Student: Which surface does this antibody Fv cover on its target, a bacterial plasmid stabilization system protein?

Target sequence: MRVDWTATALSDLDAIHAFIAADSPHYATAVVDRFTARCTQISAFPYSGEMVPEYQREDIREVLEYSYRMIYLVAQPVTWVLAVVHGAKPLPETPPTP

Starting design: VH: EVQLQQFGAELVKPGASVKISCKASGYTFTNYFIDWVKQSHGKSLEWIGDIYTGDGMTVYNQKFKGKATLTVDKSSSTAYMELRSLTSEDTAIYYCARVRGYGMIHWGQGTSVTVSS VL: DIVMTQSPSSLSVSAGEKVTMSCKSSQSLYEELLDEIFLAWYQQKPGQPPKLLISGASYRASGVPDRFTGSGSGTDFTLTISSVQAEDLAVYYCQNIHIFRKTFGAGTKLELK

Predicted starting complex, target first:
């Protein structure tokens, strides 16, 4: 299963990396590597993440990495990372789209 | 039900080391940070550091670098904190906590470490 | 380090009264890159570990009653209890929750008259 990132999700990742790198470039790299490892999990096991309770859709899943929720859409031929958000932050009322 | 189990008390001599355990249950252990917090008698809380249980990545409060070492054992779902070169200033209650999002949402009951001669 | 200053150090009130307590940080806790506020509130009852009440300055943790309200941004934050109950006797701590610089305030002790 192929995994791609929306422009929004890439922007989220960039912001997270820049924020962490201001204090620790090493840790910023490690966090990006963790998100990469989660993409491997999602590619192999698309439904291994939890259903996002805010949206209550079987095709919108999440995995947690550190303090962040990586929100993705299970689809064919591509599964999309839609957003990376902090776990305490409210989600938009409608799910992001690819 | 999420639980973080800690032993209640340790009595140790100055100069020694102690290793405190935090056994997790009720969730996927390898997906979350475990944070460690010190509370001296009648005083505020101090953050010691955290460990990501999936890969062992640690972040320490600079004050506790060299004092505390955080480790995990994935097979037993247990996090550890070792404190070395103990002094009376290390006498405190030490908590482990599971972090989800911003905050420390689940806390252990704490381990009381008493350093006396 | 980011210093967290809580006031008052203690409060004594009657059941049913409104309580407001303050937490001030030495630097802004708003991170523009992430659009996030790195502030949490905890309740610690005697003989118990702390319990998370509020994250992100204003978001109640699961199971926290509606009488607890967090507000503020930047450097000035408040926790309000709209109608204090006997079970609310505790010390309340604010915390800067930045991943590298987590610091707690000294606490505000709430007592009933």
């Amino acid at each position: 299963m192929r995994v791609d990132w929306t422009a929004t999700a890439l922007s989220d990742l960039d912001a997270i990396h820049a924020f962490i790198a201001a204090d620790s470039p090493h840790y910023a790299t490690a966090v990006v590597d963790r998100f990469t490892a989660r993409c491997t999990q999602i590619s192999a096991f698309p439904y291994s993440g939890e259903m996002v309770p805010e949206y209550q859709r079987e095709d919108i899943r999440e995995v947690l990495e550190y303090s962040y929720r990586m929100i993705y859409l299970v689809a064919q031929p591509v599964t999309w990372v839609l957003a990376v958000v902090h776990g305490a932050k409210p989600l938009p009322e409608t799910p992001p789209t690819p | 039900e999420v639980q973080l189990q800690q032993f209640g008390a340790e009595l140790v001599k100055p100069g020694a080391s102690v290793k405190i355990s935090c056994k997790a249950s009720g969730y996927t252990f390898t997906n979350y940070f475990i944070d460690w917090v010190k509370q001296s008698h009648g005083k505020s809380l101090e953050w010691i550091g955290d460990i990501y249980t999936g890969d062992g990545m640690t972040v320490y409060n600079q004050k506790f670098k060299g004092k505390a070492t955080l480790t995990v054992d994935k097979s037993s779902s247990t996090a550890y904190m070792e404190l070395r070169s103990l002094t009376s200033e290390d006498t405190a209650i030490y908590y482990c906590a599971r972090v989800r999002g911003y905050g420390m949402i689940h806390w252990g009951q704490g381990t009381s470490v008493t350093v006396s001669s | 380090d980011i210093v967290m200053t809580q006031s008052p150090s203690s409060l004594s009130v009657s059941a049913g009264e409104k309580v407001t307590m303050s937490c001030k940080s030495s630097q802004s806790l708003y991170e523009e890159l992430l659009d996030e506020i790195f502030l949490a509130w905890y309740q610690q009852k005697p003989g118990q570990p702390p319990k998370l009440l509020i994250s992100g300055a204003s978001y109640r943790a699961s199971g926290v009653p509606d009488r607890f309200t967090g507000s503020g941004s930047g450097t000035d934050f408040t926790l309000t209890i709209s109608s204090v109950q006997a079970e609310d006797l505790a010390v309340y701590y604010c915390q800067n929750i930045h991943i590298f610089r987590k610091t707690f305030g000294a606490g505000t002790k709430l007592e009933l008259k």

Tutor: The light chain covers a helical face around Phe19 and Ile20 and reaches the loop at Lys89. The heavy chain covers Tyr27 and the stretch from Leu64 to Tyr66. Numbering is sequential along each chain; H: and L: mark the antibody's heavy and light chains, and unprefixed residues are the target's. All structures and binding effects here are computed, not measured.

Student: Take H:Y102D/L:L34F. H:Tyr102 rests against His86 and Ala88, while L:Leu34 touches Ala15, Ile16 and Phe19 and hydrogen-bonds to Lys89 through the backbone. Is this variant a downgrade?

Tutor: Yes, a large predicted downgrade, with no reliable binding pose. Losing a ring at one site or reshaping the other could be responsible.

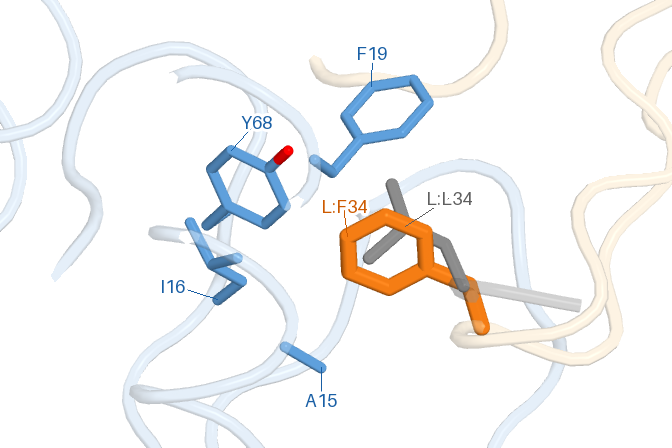
L:L34F near Ala15, Ile16 and Phe19, with the old side chain gray, the new one orange and target residues blue. Only one of the repeated predictions is pictured each time, with dashes for its possible hydrogen bonds; the description keeps to bonds found in a majority of the models.

Student: H:Y102K/L:E36W changes that tyrosine again, along with L:Glu36, which lies against His86. Does it bind less well than the start?

Tutor: No, it is predicted to bind far better and becomes the working design. H:Lys102 touches Ala88, L:Trp36 spreads over Ala88, Lys89 and Pro90, and L:Asp35 gains a salt bridge to Lys89. The broad indole plausibly suits this loop, though neither mutation is tested alone.

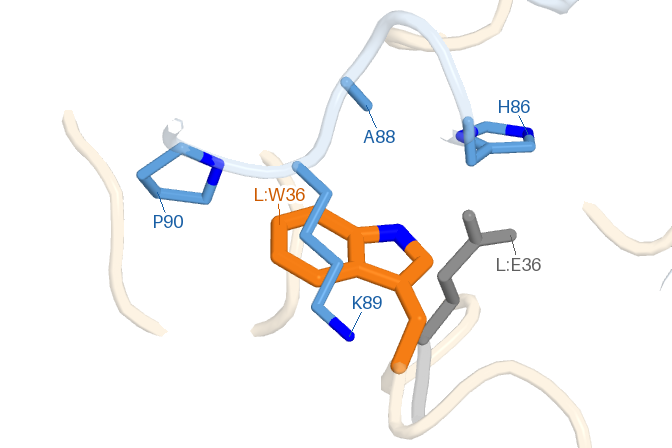
L:E36W beside His86, Ala88, Lys89 and Pro90.

Student: H:Y52F/L:W36Y replaces that tryptophan and H:Tyr52, which packs against Glu65 and Tyr66 and hydrogen-bonds to Glu65 and the Tyr66 backbone. Is it worth pursuing?

Tutor: No, predicted binding is far worse, and no convincing pose emerges. Phenylalanine lacks the hydrogen-bonding hydroxyl, and tyrosine offers less surface than tryptophan; either could matter.

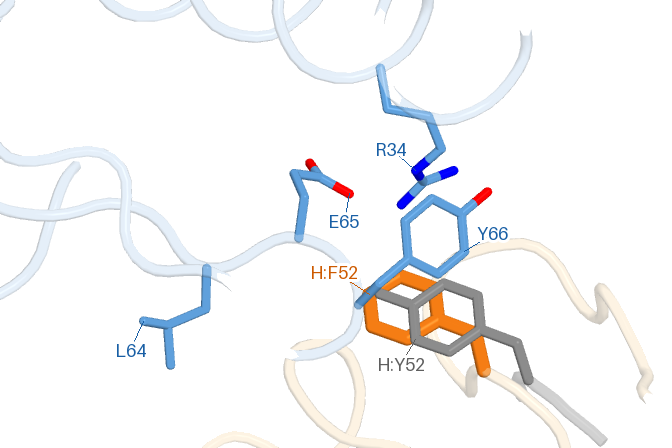
H:Y52F near Glu65 and Tyr66.

Student: In L:F38Y/L:F100Y, the first ring contacts Phe19 and His86, and the second Ile20, Asp23, Ser24 and Tyr27. Should this count as a downgrade?

Tutor: Yes, a steep one in the predictions, without a dependable pose. Each mutation adds only a hydroxyl, so perhaps at least one site lacks the room or a partner for it.

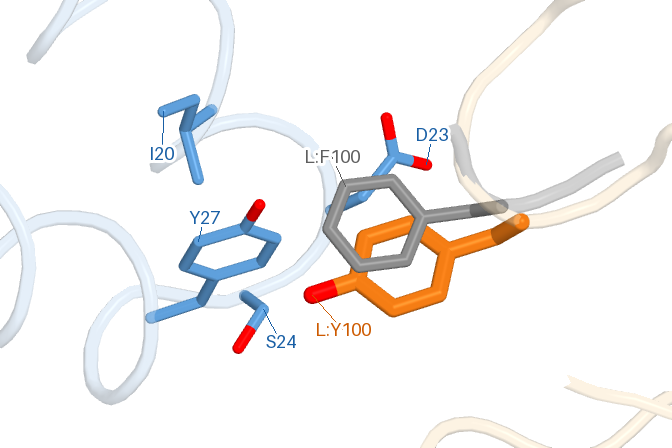
L:F100Y overlaid on the earlier design's pose, with Ile20, Asp23, Ser24 and Tyr27.

Student: What about H:N31F/H:G54N/H:R100I? H:Asn31 grazes Arg38, Leu64 and Tyr66, H:Gly54 grazes Arg34, and H:Arg100 leans on Leu64. Is binding weaker?

Tutor: Yes, it is expected to be far weaker, and the complex cannot be modelled with confidence. Added bulk or the loss of glycine's flexibility might disturb the loops, but these light contacts explain little.

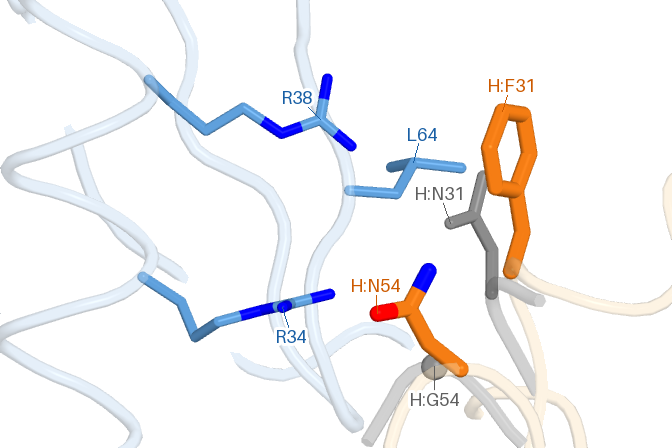
H:N31F and H:G54N overlaid on the earlier design's pose, with Arg34, Arg38 and Leu64.

Student: In L:E31N/L:Y59S/L:R101N, the glutamate touches Phe19, the tyrosine touches Pro90, and the arginine forms a salt bridge with Asp23. Is this one worth pursuing?

Tutor: No, computed binding is much worse, with no trustworthy pose. Asparagine cannot keep the salt bridge, and the other replacements shorten packing side chains, so several causes are possible.

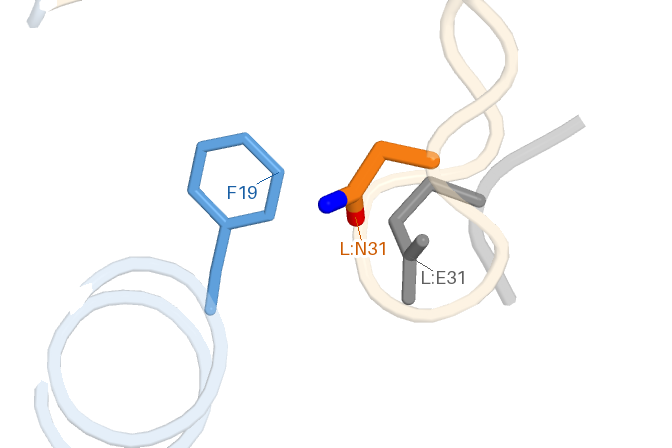
L:E31N beside Phe19.

Student: H:R100K/L:L33R/L:D35Q alters the arginine on Leu64, a leucine on Ala18 and Phe19, and the aspartate paired with Lys89. Is that a step down?

Tutor: Yes, a big predicted step down, and the pose is unresolved. Putting charge on a hydrophobic patch and removing the partner of Lys89 are both plausible costs.

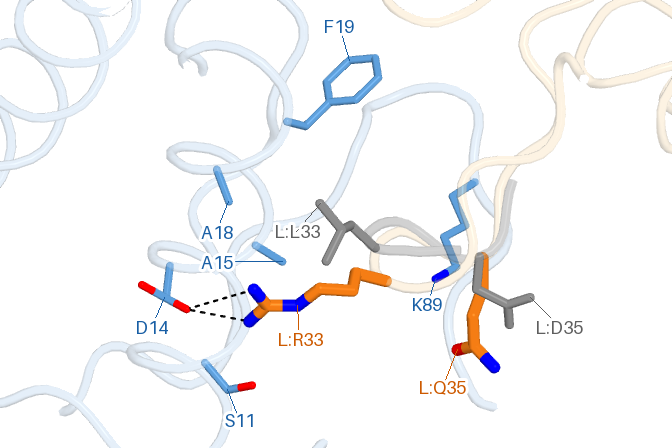
L:L33R and L:D35Q near Ala18, Phe19 and Lys89.

Student: Consider H:F33I/H:Y52H/L:L33T. H:Phe33 packs against Tyr66, H:Tyr52 bonds to Glu65 and Tyr66, and L:Leu33 covers Ala18 and Phe19. Does it bind less well?

Tutor: Yes, the prediction is plainly worse. H:Ile33 still touches Tyr66. H:His52 packs against Arg34 and Tyr66 and keeps the Glu65 hydrogen bond, but loses the one to the Tyr66 backbone. L:Thr33 only brushes Ala15 and Phe19, and the Lys89 salt bridge disappears. The smaller side chains probably fit more loosely.

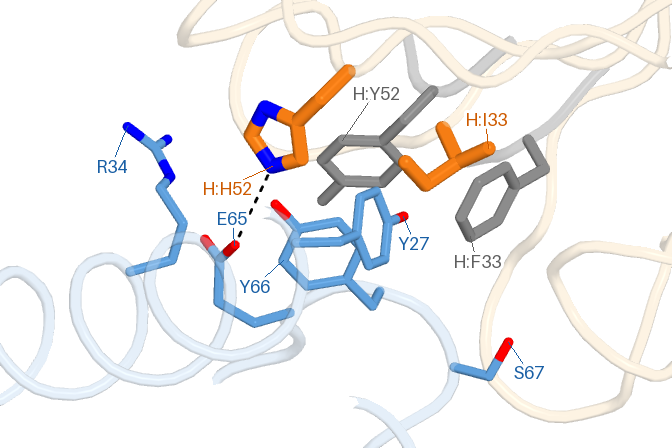
H:Y52H and H:F33I near Arg34, Glu65 and Tyr66.

Student: L:E31Q/L:L34Y changes two neighbors of Phe19; the leucine also touches Ile16 and makes the backbone bond to Lys89. Does it merit pursuing?

Tutor: No, modelled binding is far worse. L:Gln31 still touches Phe19. L:Tyr34 trades Ile16 for His86 and Tyr68, hydrogen-bonding to the latter, and keeps Phe19 and the backbone bond. Elsewhere, L:Phe38 leaves Phe19 and the Lys89 salt bridge breaks, so the loop may have shifted.

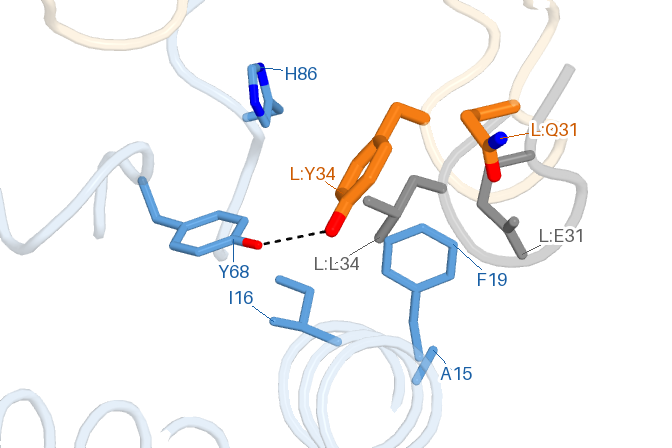
L:L34Y and L:E31Q near Phe19, Tyr68 and His86.

Student: And L:L34Y alone, replacing the same leucine on Ile16 and Phe19? Is it a downgrade?

Tutor: No, it is essentially a lateral move in the predictions, and the working design stays. The tyrosine's Tyr68 hydrogen bond and His86 packing may offset losing Ile16 and the bonds to Lys89. This implicates L:E31Q in the previous drop, at least alongside L:Tyr34, though the contacts don't show why the charge would matter.

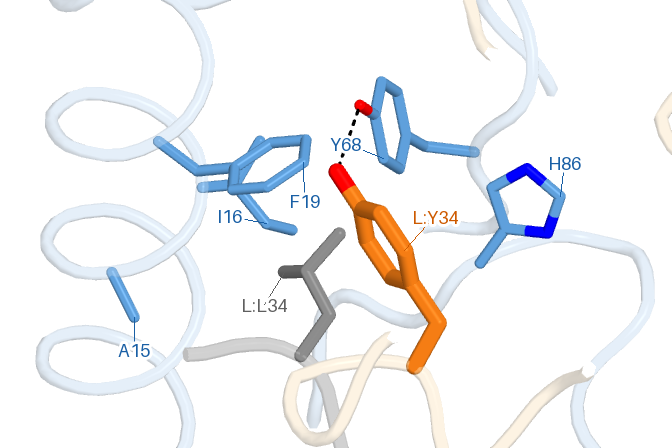
L:L34Y among Ile16, Phe19, Tyr68 and His86.

Student: H:K102F/L:L34F/L:W36E replaces that leucine, the lysine on Ala88, and the tryptophan across Ala88, Lys89 and Pro90. Does binding suffer?

Tutor: Yes, it is predicted to suffer greatly, with no credible pose. Losing the indole may contribute. Both variants carrying L:Phe34 fare badly, but neither isolates it, and the tolerated tyrosine argues against size alone.

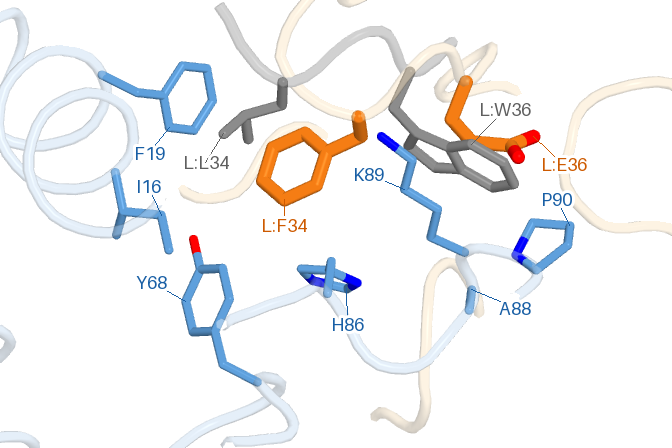
L:L34F and L:W36E near Phe19, His86, Ala88, Lys89 and Pro90.

Student: In H:R100Y/H:K102Y/H:I105T, the arginine touches Leu64, the lysine touches Ala88, and the isoleucine has no lasting target contact. Is it worth pursuing?

Tutor: Yes, it is expected to bind better, and it becomes the working design. H:Tyr100 packs against Leu64 and Gly87, H:Tyr102 meets His86 and hydrogen-bonds to Tyr68, and H:Thr105 makes no steady contact. H:Asn31 and H:Tyr32 also settle against Leu64. This added packing may outweigh the lost Lys89 salt bridge, though no single mutation can take the credit. With the original H:Tyr102 restored, L:Trp36 looks the likelier source of the earlier gain.

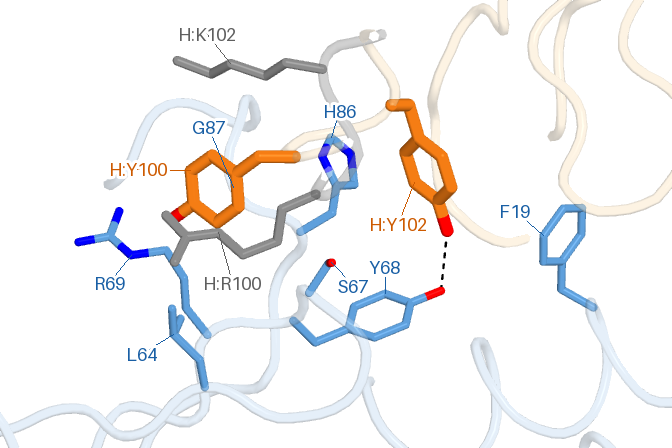
H:R100Y and H:K102Y near Leu64, Tyr68, His86 and Gly87.

Student: L:I99L swaps an isoleucine lying against Phe19 and Ile20 for its isomer. Is that a downgrade?

Tutor: No, it is a predicted upgrade and joins the working design. L:Leu99 keeps Ile20 and exchanges Phe19 for Tyr27, while H:Tyr100 gains Ser67. Branching farther from the backbone probably lets leucine fit better between Ile20 and Tyr27.

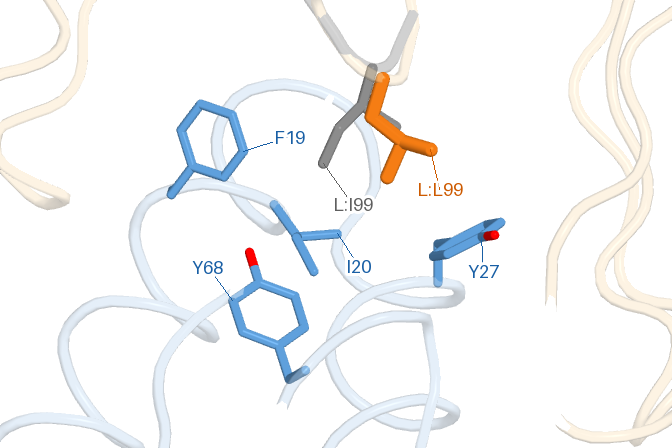
L:I99L among Phe19, Ile20 and Tyr27.

Student: Take H:D55E/L:L34T. The aspartate now hydrogen-bonds to Tyr66, and the leucine contacts Ala15, Ile16 and Phe19, with its backbone bond to Lys89. Does this bind less well?

Tutor: Yes, far less well by prediction, and no firm pose is found. Glutamate may overreach the hydrogen bond, or threonine may be too small and polar for the hydrophobic patch.

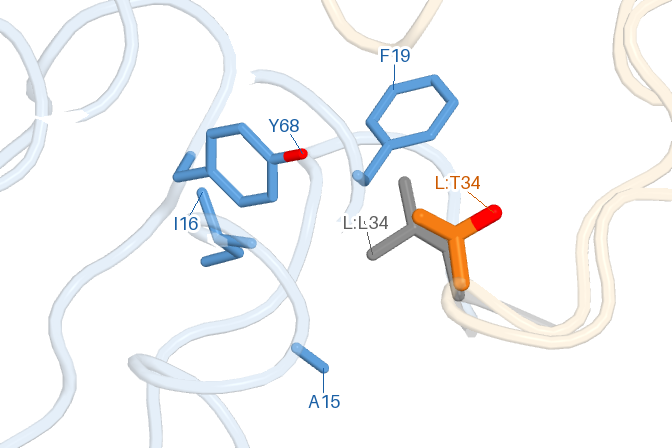
L:L34T near Ala15, Ile16 and Phe19.

Student: H:Y32Q replaces a tyrosine resting on Leu64. Is it worth pursuing?

Tutor: No, predicted binding is far worse. H:Gln32 only skims Leu64 and Tyr66, and H:Val99 loses its backbone hydrogen bond to Ser67. H:Asn31 gains one to the Leu64 backbone, apparently too little to compensate. The ring likely both covers Leu64 and supports the neighboring loop.

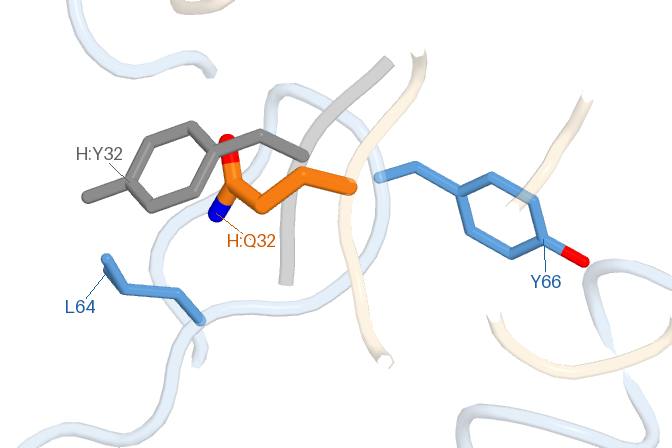
H:Y32Q beside Leu64 and Tyr66.

Student: Which design comes out best overall?

Tutor: The one carrying H:R100Y/H:I105T/L:E36W/L:I99L. Its interface is modelled with confidence, and it is predicted to bind far better than the start.

Final design: VH: EVQLQQFGAELVKPGASVKISCKASGYTFTNYFIDWVKQSHGKSLEWIGDIYTGDGMTVYNQKFKGKATLTVDKSSSTAYMELRSLTSEDTAIYYCARVYGYGMTHWGQGTSVTVSS VL: DIVMTQSPSSLSVSAGEKVTMSCKSSQSLYEELLDWIFLAWYQQKPGQPPKLLISGASYRASGVPDRFTGSGSGTDFTLTISSVQAEDLAVYYCQNIHLFRKTFGAGTKLELK

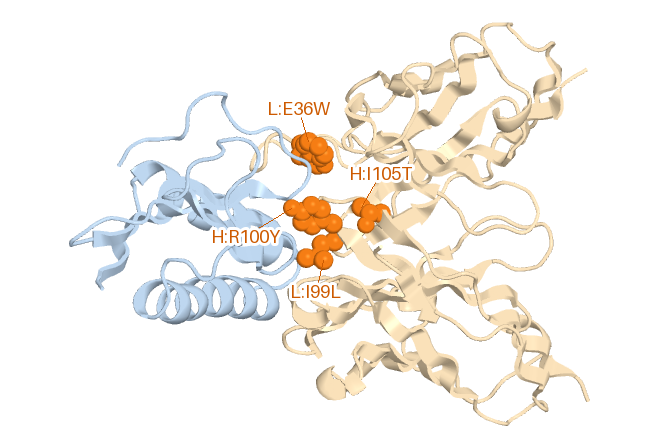
The whole final complex, with the target pale blue, the binder pale orange and side chains that differ from the start as orange spheres.

Student: What does this target want from a binder?

Tutor: On the helical face, the predictions favor hydrophobic cover: L:Leu33, L:Leu34 and L:Phe38 around Phe19, and L:Leu99 and L:Phe100 across Ile20 and Tyr27. Tyrosine is also tolerated in place of L:Leu34. Around Leu64, Tyr68, His86 and Ala88, they favor aromatic side chains: H:Tyr32, H:Tyr100, H:Tyr102 and L:Trp36.

The favored designs also keep H:Tyr52 bonded to Glu65 and Tyr66, H:Asp55 beside Tyr66, L:Arg101 paired with Asp23, and L:Glu31 beside Phe19. The salt bridge to Lys89 appears dispensable.

The predictions argue most directly against replacing the H:Tyr32 ring with glutamine. Less certainly, because those mutations come in groups, they discourage neutralizing L:Glu31, removing the H:Tyr52 hydroxyl, adding hydroxyls to L:Phe38 and L:Phe100, and putting small polar or charged side chains in place of the leucines on Phe19.